Target, a thiamine phosphate synthase/TenI domain-containing protein from Vibrionaceae: MSQLPRKYAITGNEEELDTIIKMLEKNRANEMCQIRAKTHSLTSLKQILGPKLSGIVLINSSSYDGSQLGPFHGVHLTSKDAQDNALIQDIKKAGARYIAASCHNQAELEIANRIKCDFVTLSPVHIASCHPEAATIGWQGFSKLAKFAIMPVFALGGVGADDLTTAQQHGAYGVAGVSNFWQ

Starting design, a 69-residue minibinder: MKEEFNKYFLKLLKDPNDKEAKEKAIEIFKKHGKYFTKQEVVGFEEAMIHNDSDDPELIKLFKEWLAKQ

The site was made largely of target loops. The binder's helix 3 lay across its middle, against target Ser123, Gly157, Gly158 and Val178 to Asn180. In the following loop, binder Asp52 and Asp54 formed salt bridges with target Arg36 and Lys38. Helix 1 met target Cys130 and His131 on one flank, and helix 4 met target Gly12 to Glu16 on the other.

All structures and outcomes here were computed, and none was measured in an experiment. Each trial made one mutation in the parent sequence, meaning the best design up to that point, and was compared with it.

## Trial 1: position 43

Mutating Gly43 to Trp, in helix 3, left predicted binding about the same. The glycine had only grazed target Ala128, whereas the indole rested against target Ile127 and Cys130. Binder Asp52 also reached target Thr78, but binder Asn6, Glu45 and Lys63 each lost some packing, which may have offset the gains. The parent sequence was kept.

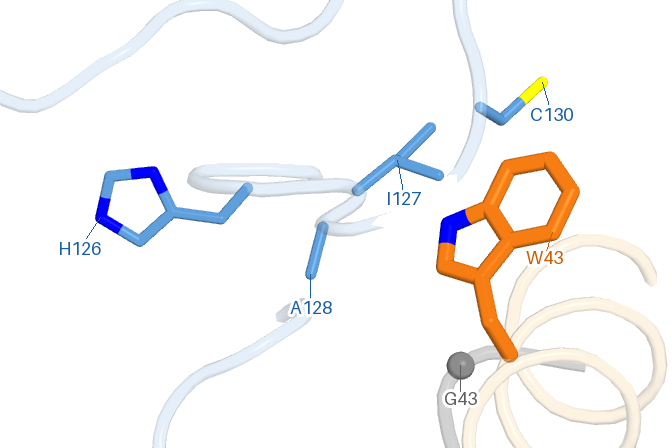
Gly43 to Trp beside target Ile127, Ala128 and Cys130, with the old side chain in gray, the new one in orange and target residues in blue. Each close-up shows one of several predicted models, with close polar atoms joined by dashes; a bond that most other predictions lack is treated as absent in the text.

## Trial 2: position 46

With Glu46 to Leu, also in helix 3, the design was predicted to bind about as tightly as before. The glutamate had lain against target Gly157 and hydrogen-bonded to the backbone of Gly158. Leucine's side chain cannot make that bond, and it found no lasting partner as the binder took a different pose. The mutation was not kept.

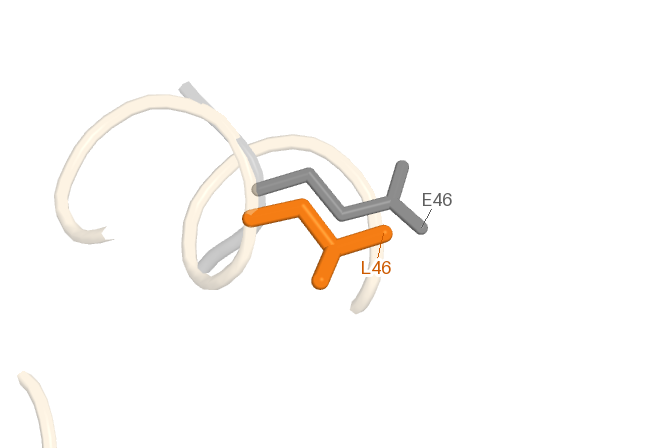
Glu46 to Leu, with the old binder laid onto the new pose and no target residue near enough to be drawn.

## Trial 3: position 49

Ile49 to Met made no appreciable difference to predicted binding. This helix 3 residue sat against target Arg36 and Val178. The longer, more flexible methionine kept both, reached target Leu156 and added a hydrogen bond from its backbone to Arg36. The extra contacts brought no advantage, and isoleucine stayed.

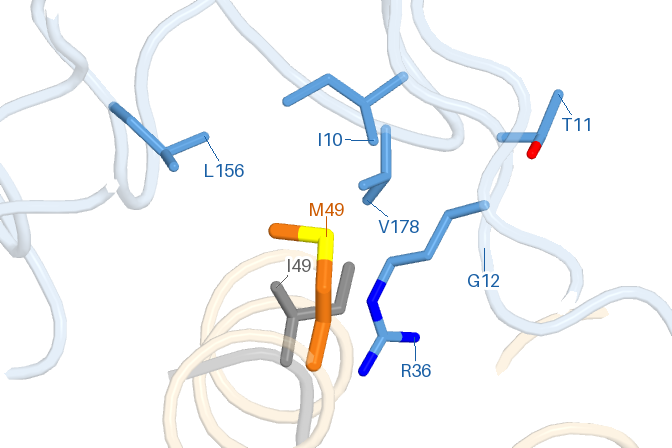
Ile49 to Met near target Arg36, Leu156 and Val178.

## Trial 4: position 54

Changing Asp54 to Ile gave a design predicted to bind more weakly. From the loop after helix 3, the aspartate had paired with target Arg36 and Lys38, while leaning on target Asn13 and hydrogen-bonding to it through the binder backbone. The variant could not be placed reliably on the target, probably because a hydrocarbon side chain offers nothing to two positive charges. It was dropped.

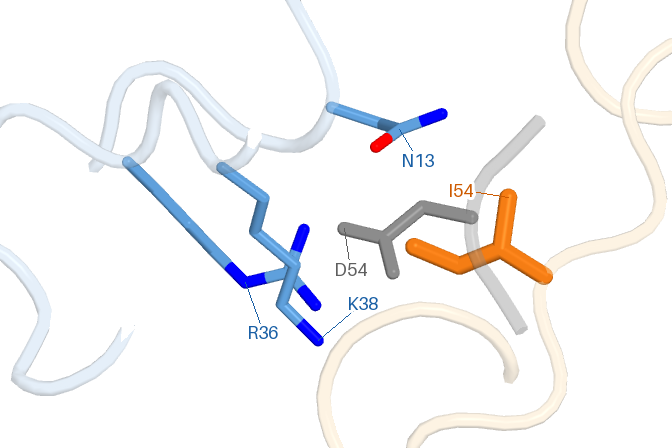
Asp54 to Ile with target Asn13, Arg36 and Lys38.

## Trial 5: position 52

The design carrying Asp52 to Gln, in the same loop, was predicted to bind more weakly. Asp52 had shared the salt bridges to target Arg36 and Lys38. Glutamine is polar but neutral and longer, and with it no dependable binding arrangement emerged. This suggested that polarity alone could not replace the short acidic side chain, so the parent sequence stood.

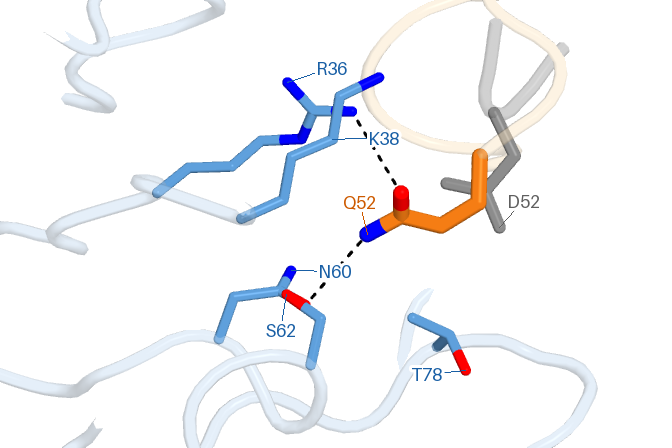
Asp52 to Gln near target Arg36, Lys38 and Thr78.

## Trial 6: position 46

After Glu46 to Asn, predicted binding was essentially unchanged. The shorter, neutral amide did not take over the contacts with target Gly157 and Gly158, and the binder again adopted another pose. Glutamate thus seemed to help set the orientation, although neither replacement carried a predicted cost. Glu46 remained.

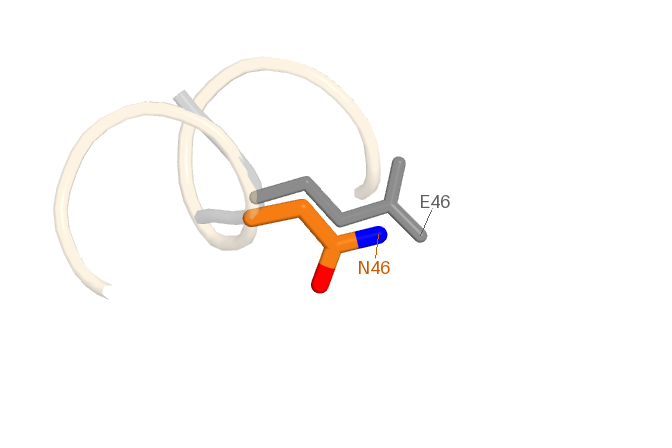
Glu46 to Asn, with the old binder laid onto the new pose and no target residue within drawing range.

## Trial 7: position 13

Leu13 to Met, in helix 1, was predicted to bind neither more tightly nor more weakly. The leucine had only brushed target His131, and methionine held no consistent contact. The pose shifted, and binder Glu45, Pro56 and Lys63 lost packing against target Val178, Glu15 and Glu14, respectively. This peripheral mutation was not adopted.

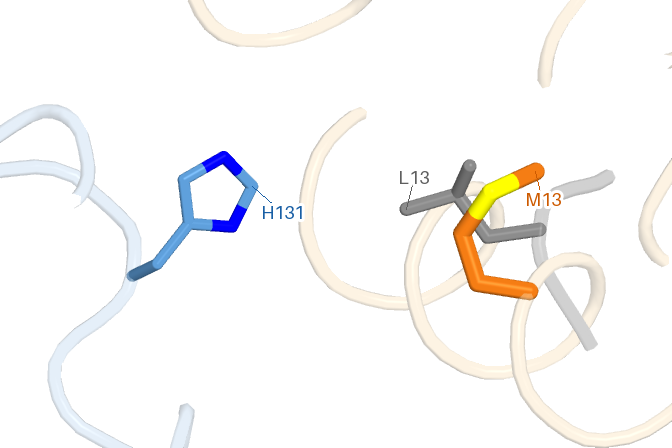
Leu13 to Met beside target His131.

## Trial 8: position 54

Mutating Asp54 to Lys led to weaker predicted binding. It put a positive charge where the aspartate had bridged target Arg36 and Lys38, and the modelled placement of the binder became unreliable. Repulsion may have contributed, but uncharged isoleucine had also weakened the prediction, so loss of the carboxylate was the simpler explanation for both. Asp54 was retained.

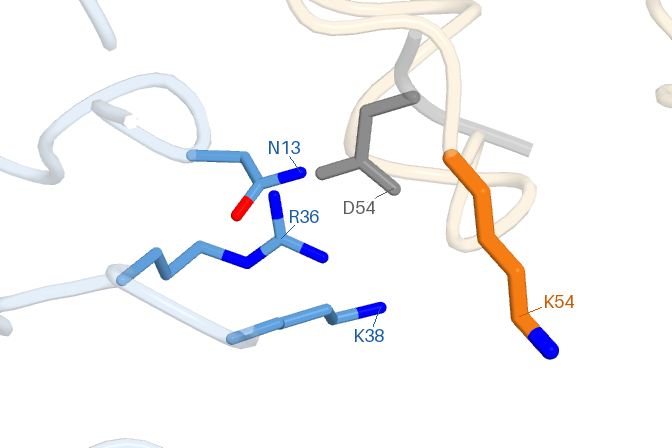
Asp54 to Lys, with the variant laid onto the earlier design's pose near target Asn13, Arg36 and Lys38.

## Trial 9: position 10

With Leu10 to Val, in helix 1, the design was predicted to bind more tightly. Leucine had rested on target His131, while the shorter valine made no persistent contact with the target. Elsewhere, binder Asp54 gained a hydrogen bond to the backbone of target Asn13. Less bulk on this flank may have let the binder seat better, though the contacts did not establish that. This became the parent sequence.

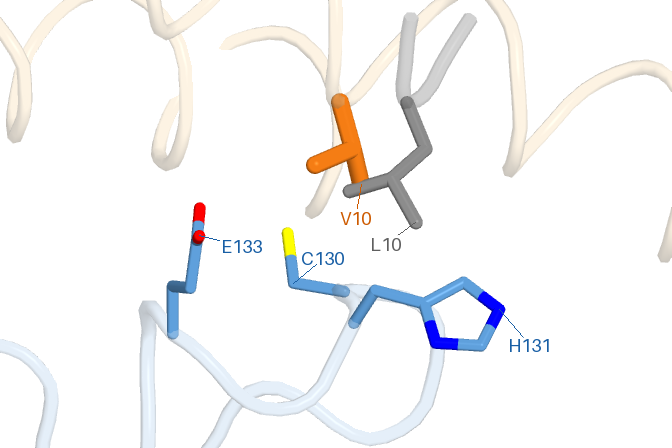
Leu10 to Val near target Cys130, His131 and Glu133.

## Trial 10: position 49

Ile49 to Val produced a design predicted to bind far more tightly. Valine, one carbon smaller, touched the same target residues, Arg36 and Val178, and neighboring binder His50 gained packing against target Ser123. Since methionine had reached farther without benefit, a compact side chain may have let helix 3 settle better, but so small a contact change did not explain the size of the gain. Val49 joined Val10 in the parent sequence.

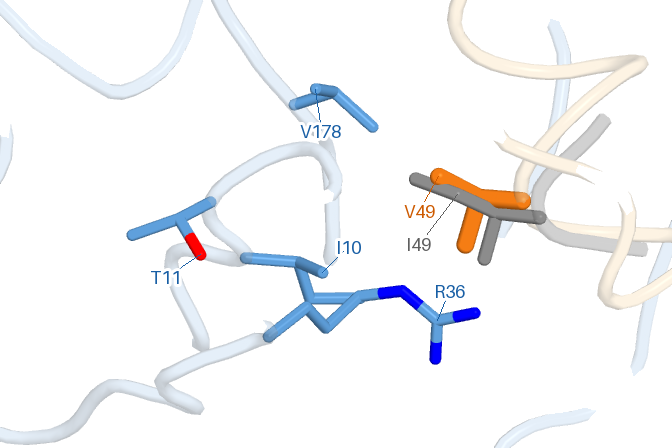
Ile49 to Val between target Ile10, Thr11, Arg36 and Val178.

## Trial 11: position 50

His50 to Asp, at the end of helix 3, was predicted to bind far more weakly. The histidine had nestled against target His104, Ser123 and Pro124, hydrogen-bonding to Ser123 and, through its own backbone, to His104. Aspartate kept only the Ser123 bond. Binder Glu45 also lost its bond to the backbone of target Ser179, and binder Pro56 left target Asn13. A small carboxylate apparently could not supply the ring's packing, and the mutation was discarded.

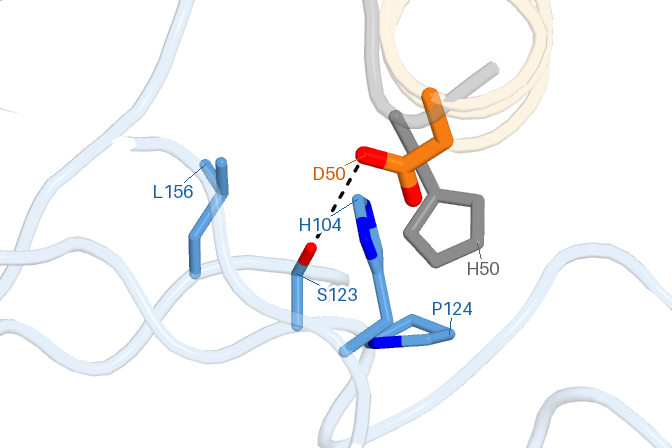
His50 to Asp among target His104, Ser123, Pro124 and Leu156.

## Trial 12: position 63

Predicted binding became much weaker when Lys63 was mutated to His in helix 4. The lysine had formed a salt bridge with target Glu14. Histidine, shorter and mostly neutral, hydrogen-bonded to Glu14 instead and lay against it and target Gly12. Binder Glu46 gained contact with target Val178, while binder Pro56 lost target Asn13. The new contacts seemingly could not replace the charge pair, so Lys63 stayed.

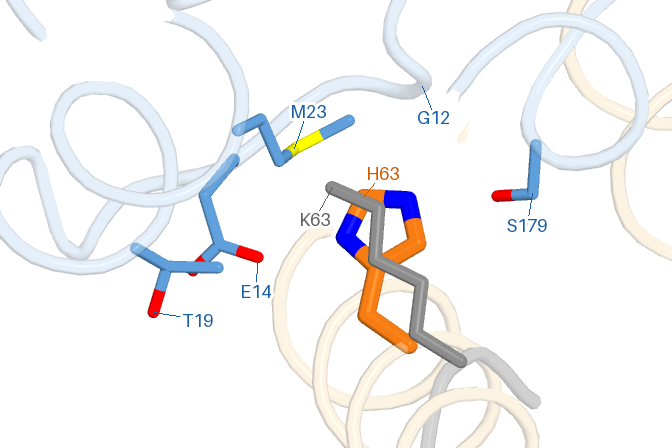
Lys63 to His near target Gly12, Glu14 and Ser179.

## Trial 13: position 60

The Lys60 to Ile variant, also in helix 4, was predicted to bind far more weakly. Although Lys60 had paired with target Glu16 in the starting design, it had no regular partner in this parent sequence, and isoleucine only skimmed target Glu14. The contacts did not account for the loss, though the lysine may have supplied longer-range attraction to this acidic stretch. The mutation was set aside.

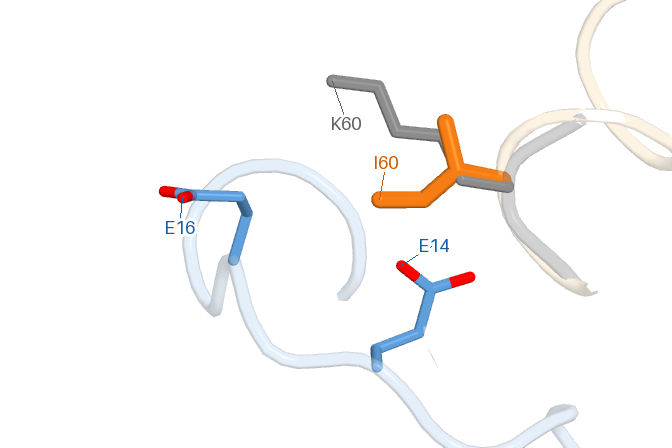
Lys60 to Ile near target Glu14 and Glu16.

## Trial 14: position 43

Gly43 to Tyr yielded tighter predicted binding. Where glycine had scarcely reached target Ala128, the ring settled against target Val125, Ile127 and Ala135. Binder Asn6, Glu40 and Glu46 also gained packing with target Pro132, Glu133 and Leu156, respectively. Tyrosine plausibly filled a nonpolar patch without disturbing its surroundings. Tryptophan had been tried in an earlier parent sequence, so either ring shape or background could explain their difference. Tyr43 was carried forward.

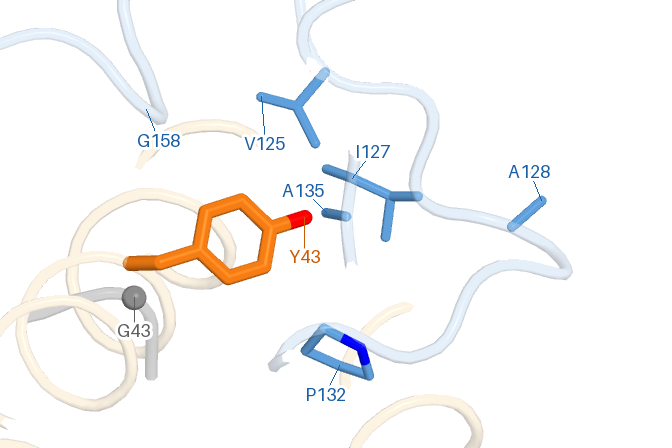
Gly43 to Tyr among target Val125, Ile127, Ala128 and Ala135.

## Trial 15: position 50

In the parent sequence containing Tyr43, His50 to Asp was predicted to bind much more weakly. The histidine now lay against target His104, Thr121, Leu122 and Leu156, with hydrogen bonds to His104 and the Cys103 backbone. Aspartate held only His104 and Leu156, and the pose shifted. Binder Tyr43 and Glu46 gained contacts, including with target Gly157, but binder Asn6, Glu40 and Asp52 lost some. Lost ring packing again seemed the likely cause, and His50 was kept.

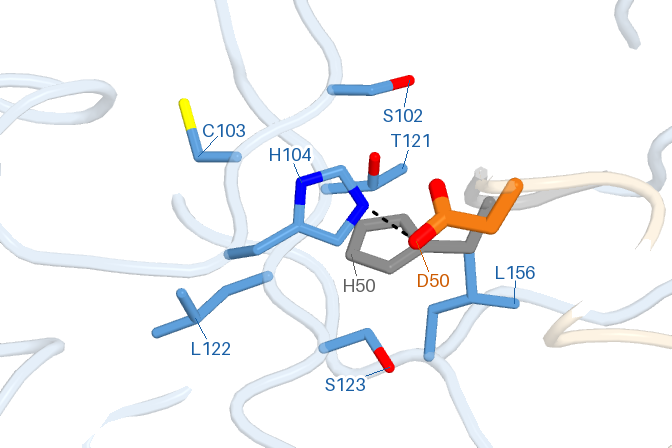
His50 to Asp near target Cys103, His104, Thr121, Leu122 and Leu156.

## The best design

The best design combined Leu10 to Val, Ile49 to Val and Gly43 to Tyr. It had a confidently modelled interface and was predicted to bind far more tightly than the starting design.

Final sequence: MKEEFNKYFVKLLKDPNDKEAKEKAIEIFKKHGKYFTKQEVVYFEEAMVHNDSDDPELIKLFKEWLAKQ

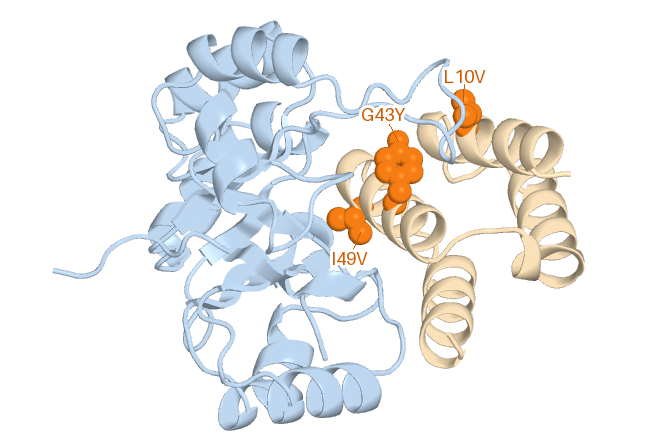
The final complex, with the target in pale blue, the binder in pale orange and side chains that differ from the start as orange spheres.

## What this target wants

The predictions favored complementary charges at two places. Binder Asp52 and Asp54 answered target Arg36 and Lys38, while binder Lys63 paired with target Glu14, with Lys60 nearby. Every mutation that removed or reversed one of these charges weakened predicted binding, even at position 60, where no stable contact was at stake.

Along helix 3, they favored a compact valine at 49 against target Arg36 and Val178, histidine at 50 beside target His104 and Leu156, and tyrosine at 43 on target Val125, Ile127 and Ala135. Binder Glu46 appeared to orient the helix through the target Gly158 backbone, and binder Glu45, never mutated, hydrogen-bonded to target Ser179. On the helix 1 flank, valine was preferred to leucine at 10.

The changes to avoid, on these predictions, were losing those charges and replacing His50 with aspartate. Bulk for the sake of extra contacts was not rewarded either: Met49 and Trp43 touched more of the target to no benefit, while the largest predicted gain came from removing a single carbon.